# Redesigning a nanobody against the Clp protease adaptor ClpS

The nanobody covered a surface of ClpS made of one face of a helix, the start of a neighbouring helix, and the loop leading into it. Exposed hydrophobic side chains lay there among polar and charged ones. The target, the ATP-dependent Clp protease adaptor ClpS, came from the Bacteroidota/Chlorobiota group. All structures and binding outcomes described here were computed, not measured.

Target sequence: MSEDEPKPDSTQVAEPLVDEEVDTGTSTRFQARVILYNDDFHSFDEVIGQLIKALNCSTQRAVYLTMKAHSEGKAEVFKGTYARCIRVSSILEEIALRTEIVY

Starting nanobody sequence: QVQLQESGGGLVQAGGSLRLSCTASGRTSSILATGWFRQAPGKEREFVATVTSNGAYTDYADSVKGRFTISRDNAKNTVYLQMNSLKPEDTAVYYCAAVTSSGSGLGDLYGYWGQGTQVTVSS

Residues are numbered sequentially along each chain, without an antibody numbering scheme. At the start, the nanobody's CDR1 loop lay against target Phe44, Val63 and Met67. CDR2 ran along the helix from Gln60 to Lys68, and CDR3 covered Phe41 through Phe44, along with Met67 and His70. Each variant carried one replacement in the nanobody and was compared with the running best.

1. Changing Ala33 to Gly in CDR1 was predicted to boost binding greatly. Alanine had rested on target Met67, which glycine only grazed. Elsewhere, framework Phe47 gained contact with target Ser71, and CDR3 Leu106 with target Asp39. Removing the methyl group may have let the nanobody settle more closely against the helix. This variant became the running best.

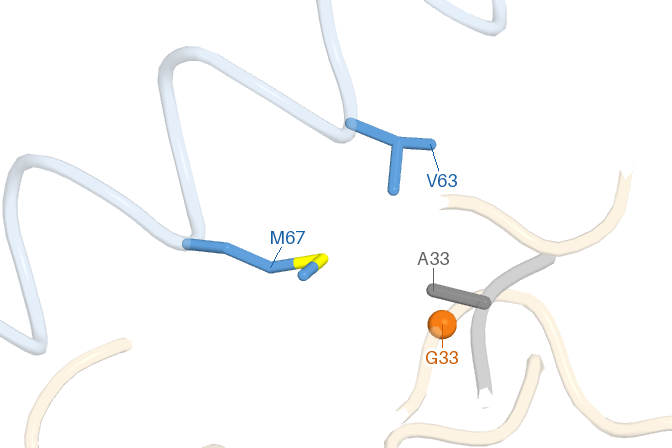
Ala33 to Gly near target Val63 and Met67, with the old side chain in gray, the new one in orange and target residues in blue. In every panel, a dashed line is a polar contact in that particular model; a bond that most other predictions lack is treated as absent in the text.

2. With Tyr110 changed to Ser in CDR3, the modelled interface deteriorated sharply. Tyrosine had leaned on target His70, whereas the serine variant had no reliable docked position. The small side chain probably could not supply the ring's support, and the replacement was dropped.

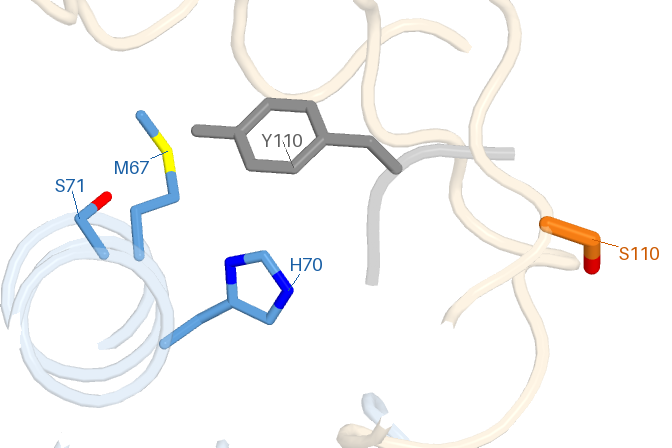
Tyr110 to Ser, overlaid on the earlier pose, with target Met67, His70 and Ser71.

3. Replacing Thr52 with Phe in CDR2 was predicted to diminish binding. Threonine had hydrogen-bonded to target Gln60 and touched Tyr64. Phenylalanine lay against target Val63, Tyr64 and Met67, with the nanobody docked differently. The added hydrophobic contact apparently did not repay the lost bond and altered fit, so threonine stayed.

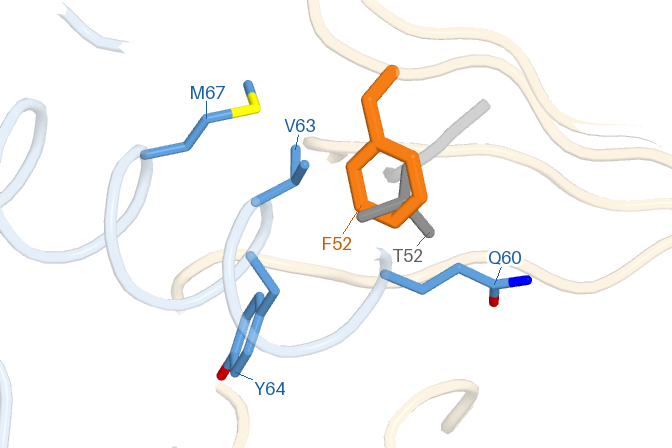
Thr52 to Phe, with target Gln60, Val63, Tyr64 and Met67.

4. Changing Gly33 to Thr caused a large predicted loss of binding. Where glycine had skimmed target Met67, threonine met Val63 in a different binding orientation. Together with the alanine comparison, this suggested that there was little room for a side chain here. Glycine was retained.

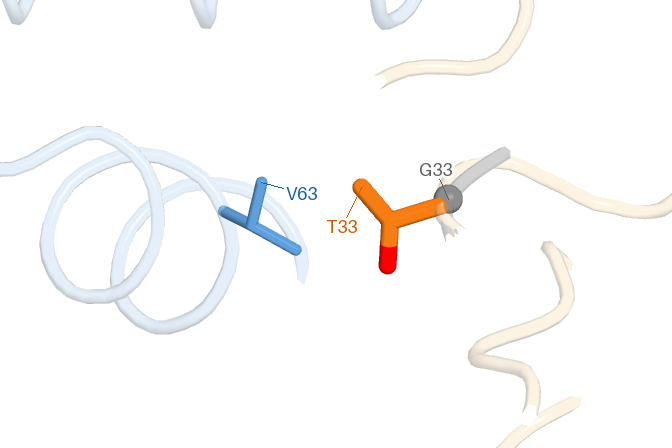
Gly33 to Thr beside target Val63, with the old binder overlaid on the new pose.

5. The modelled interface deteriorated severely when Tyr110 became Asn. In place of the ring's contact with target His70, there was again no dependable arrangement of the complex. Like serine, asparagine is polar but lacks a broad aromatic face, which was probably what this site needed. The variant was discarded.

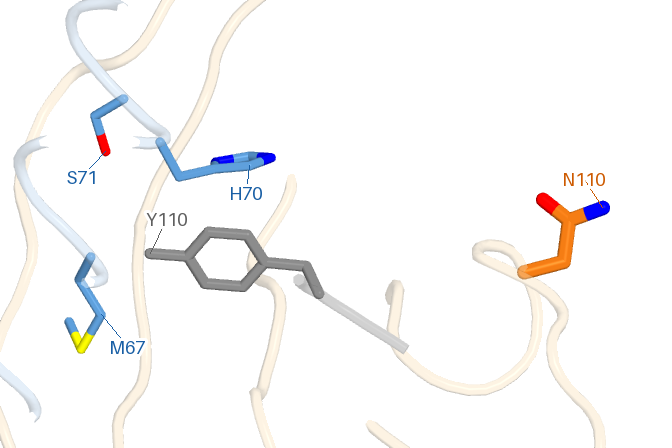
Tyr110 to Asn, overlaid on the earlier pose, with target Met67, His70 and Ser71.

6. Changing Ser53 to Gln in CDR2 left predicted binding essentially unchanged. Serine had hydrogen-bonded to target Gln60. The new glutamine made no lasting contact, and the backbone of nanobody Asn54 also lost its bond to Gln60. The contacts did not explain why these losses were tolerated. Serine stayed in the running best.

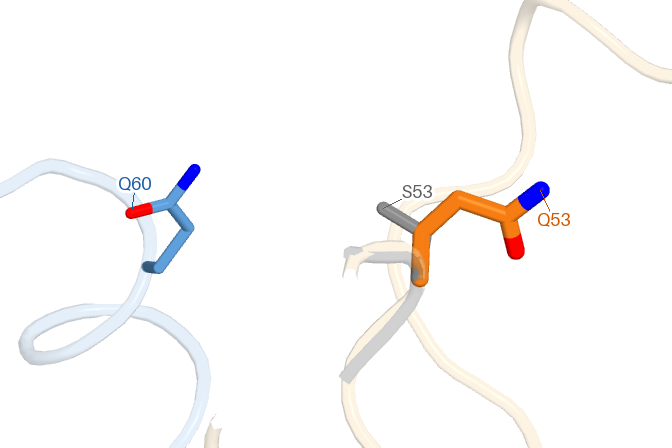
Ser53 to Gln, with target Gln60.

7. Replacing Thr52 with Ile was predicted to diminish binding greatly. Isoleucine touched target Gln60, Val63, Tyr64 and Met67 but could not reproduce threonine's hydrogen bond. Nanobody Ser53 and Asn54 also lost bonds to Gln60, and Leu106 lost contact with target Asp39. As with phenylalanine, a larger nonpolar group seemed a poor substitute for a small hydroxyl-bearing one, and it was not kept.

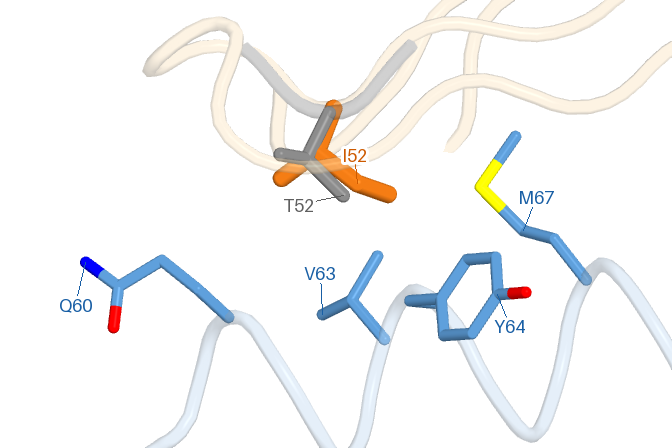
Thr52 to Ile, with target Gln60, Val63, Tyr64 and Met67.

8. When Thr50 in CDR2 became Val, the modelled interface deteriorated markedly. Both residues rested on target Met67, so the contacts offered no explanation. Valine has nearly threonine's shape, with a methyl in place of the hydroxyl, which suggested some role for that polar group. Threonine was retained.

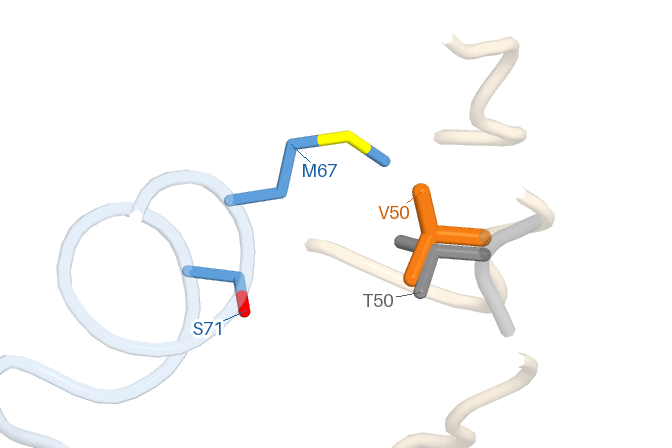
Thr50 to Val, with target Met67 and Ser71.

9. Changing Gly105 to Glu in CDR3 was predicted to diminish binding severely. Glycine had brushed target His42, Ser43 and Phe44, but the glutamate variant could not be placed with confidence. This stretch of the target includes Asp39, Asp40, Asp45 and Glu46, so charge repulsion was a plausible cause. The replacement was dropped.

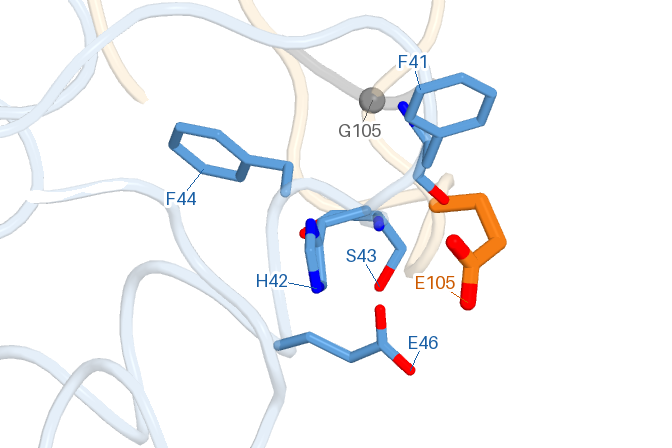
Gly105 to Glu, overlaid on the earlier pose, with target Phe41, His42, Ser43, Phe44 and Glu46.

10. With Ser53 changed to Leu, the modelled interface deteriorated. Leucine could bond to target Gln60 only through its backbone. Losing serine's hydroxyl bond was unlikely to be the whole reason, since glutamine had lost it without penalty. This position may simply have suited polar side chains better, and serine remained.

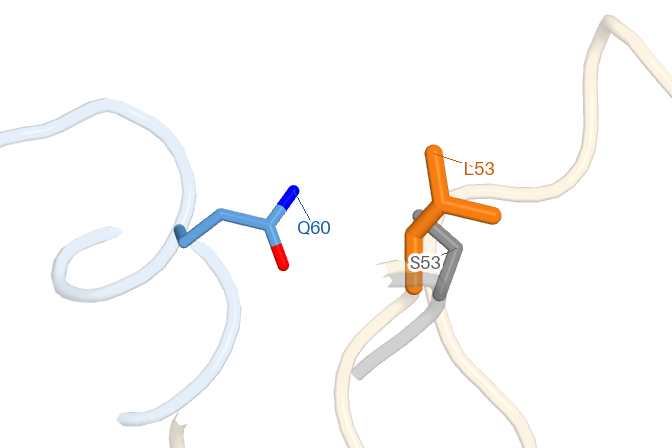
Ser53 to Leu, with target Gln60.

11. Replacing Tyr110 with Phe was predicted to boost binding. The ring kept its contact with target His70 and now also met Met67. Serine and asparagine had removed the ring, whereas phenylalanine removed only the hydroxyl, perhaps allowing a closer fit against the nonpolar methionine. This variant became the running best.

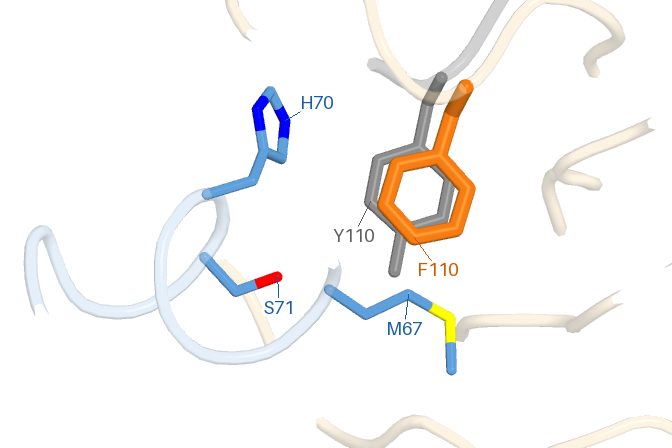
Tyr110 to Phe, with target Met67, His70 and Ser71.

12. Changing Thr58 to Trp in CDR2 was predicted to diminish binding. Threonine had only grazed target Tyr64, while tryptophan met Lys7 near the target's N terminus. Nanobody Thr52 lost its packing against target Gln60, and nanobody Asp59 its packing against Lys68. The bulky ring seemed to gain a peripheral contact at the expense of the main helix, and it was not carried forward.

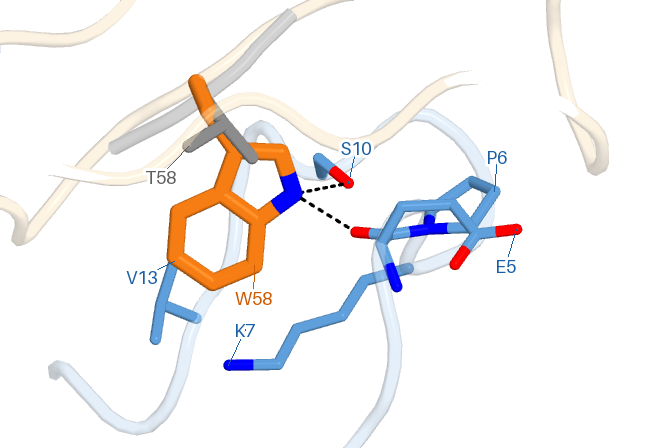
Thr58 to Trp, with the old binder overlaid on the new pose, near target Glu5, Pro6, Lys7, Ser10 and Val13.

13. The modelled interface deteriorated greatly when Asn54 in CDR2 became Leu. Both residues lay against target Gln60 and bonded to it through the backbone. However, nanobody Ser53 lost its own backbone bond to Gln60, while Thr52 gained contact with target Val63. Asparagine often stabilizes tight turns, so leucine may have disturbed the loop's shape. Asparagine stayed.

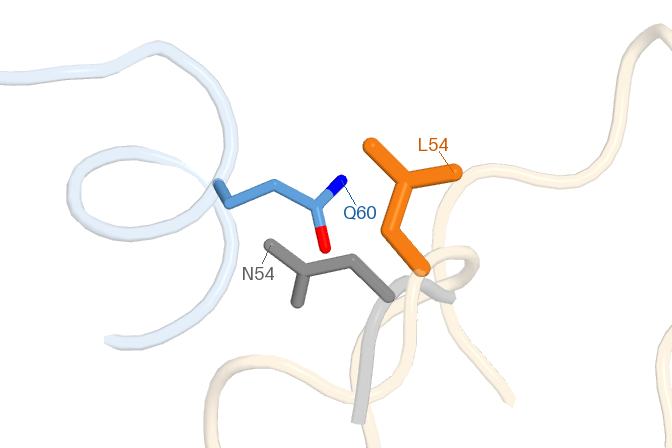
Asn54 to Leu, with target Gln60.

14. Changing Leu32 to Glu in CDR1 made no appreciable difference to predicted binding. Glutamate preserved leucine's contacts with target Phe44 and Val63, and nanobody Thr52 also reached Val63. Glutamate's methylene groups may have provided the packing while its charge stayed exposed to water. The running best kept leucine.

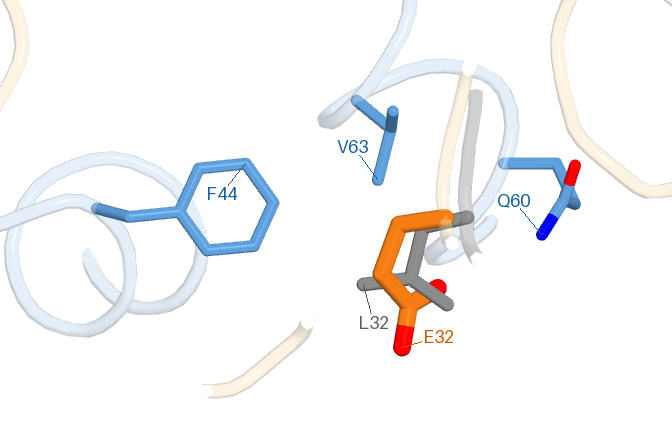
Leu32 to Glu, with target Phe44, Gln60 and Val63.

15. With Gly105 changed to His, the modelled interface improved. Glycine had no persistent target contact in the running best, whereas histidine rested against target Asp40. Nanobody Leu106 also gained contact with target Val47. The position evidently had room for a side chain, and a neutral or partly positive ring probably suited the acidic loop better than glutamate had. This variant became the running best.

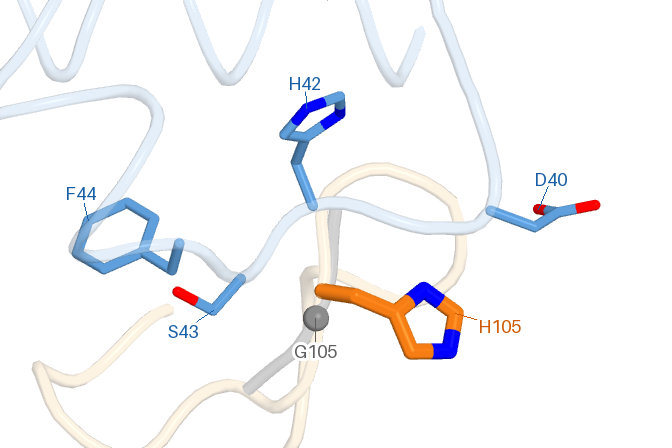
Gly105 to His, with target Asp40, His42, Ser43 and Phe44.

16. Replacing Thr34 with Leu in CDR1 left the modelled interface about the same. Each residue made only glancing contact with target Met67, so the side chain probably contributed little to recognition. Threonine was retained.

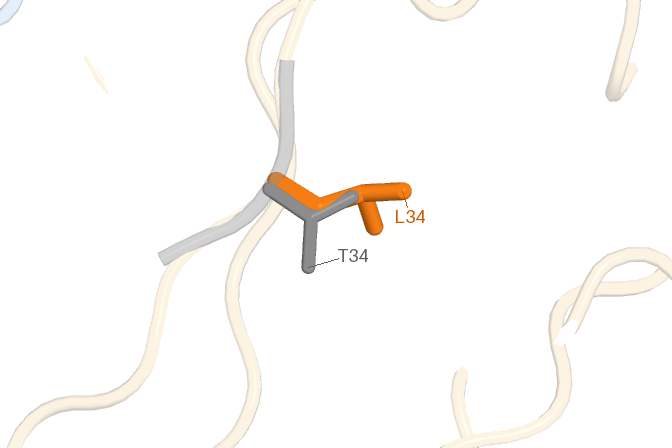
Thr34 to Leu, with no target residue close enough to be drawn.

17. Predicted binding held steady when Ser101 in CDR3 became Tyr. Serine had scarcely reached target Phe44 and Asp45, while tyrosine lay against both. The added contact may have been offset by the cost of shielding the aspartate from water. The replacement was not adopted.

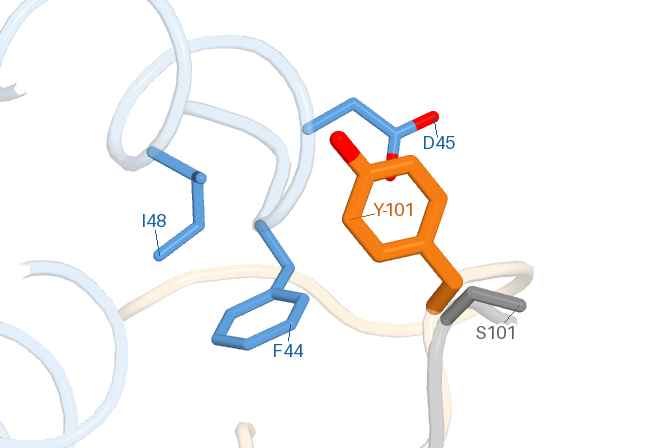
Ser101 to Tyr, with target Phe44, Asp45 and Ile48.

18. Changing Tyr57 to Arg in CDR2 was predicted to diminish binding sharply. Tyrosine had spanned target Gln60, Arg61 and Tyr64. Arginine still touched the latter two but placed its positive charge beside that of Arg61. Nanobody Thr52 also lost packing against target Gln60, and nanobody Asp59 against Tyr64. Repulsion and loss of the ring probably both contributed, and tyrosine stayed.

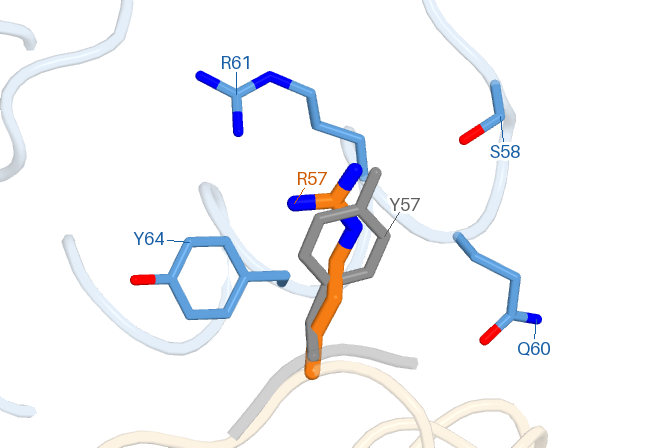
Tyr57 to Arg, with target Ser58, Gln60, Arg61 and Tyr64.

The best design overall was variant 15, which combined Ala33 to Gly, Tyr110 to Phe and Gly105 to His. It had a confidently modelled interface and was predicted to bind far better than the starting nanobody.

Final nanobody sequence: QVQLQESGGGLVQAGGSLRLSCTASGRTSSILGTGWFRQAPGKEREFVATVTSNGAYTDYADSVKGRFTISRDNAKNTVYLQMNSLKPEDTAVYYCAAVTSSGSHLGDLFGYWGQGTQVTVSS

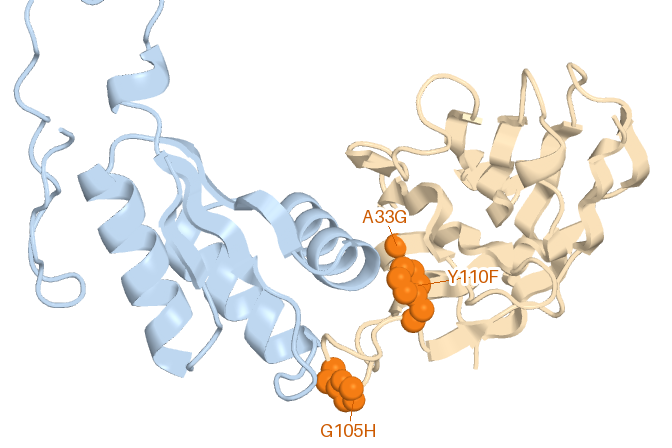
The final complex, with the target in pale blue, the nanobody in pale orange and the replaced side chains as orange spheres.

Against this target, the predictions favored a close nonpolar fit over Phe44, Met67 and His70. Nanobody Val99, Leu109 and Phe110 supplied it, with an aromatic ring needed at 110 and glycine preferred at 33. Leu106 and Gly107 added backbone hydrogen bonds to target His42 and Asp39, respectively, and Asp59 formed a salt bridge with target Lys68. Of these positions, only 33 and 110 were varied.

Around target Gln60, the predictions favored the small polar residues Thr52, Ser53 and Asn54 in the nanobody, although glutamine was tolerated at 53. They also favored Thr50 against target Met67, Tyr57 against Arg61 and Tyr64, and His105 beside Asp40. Nanobody positions 32, 34 and 101 tolerated the replacements tried. The changes to avoid, by these predictions, were a side chain at 33, tryptophan at 58, hydrophobic replacements at 50 and 52 through 54, small polar residues at 110, and like charges facing target Arg61 or the acidic loop.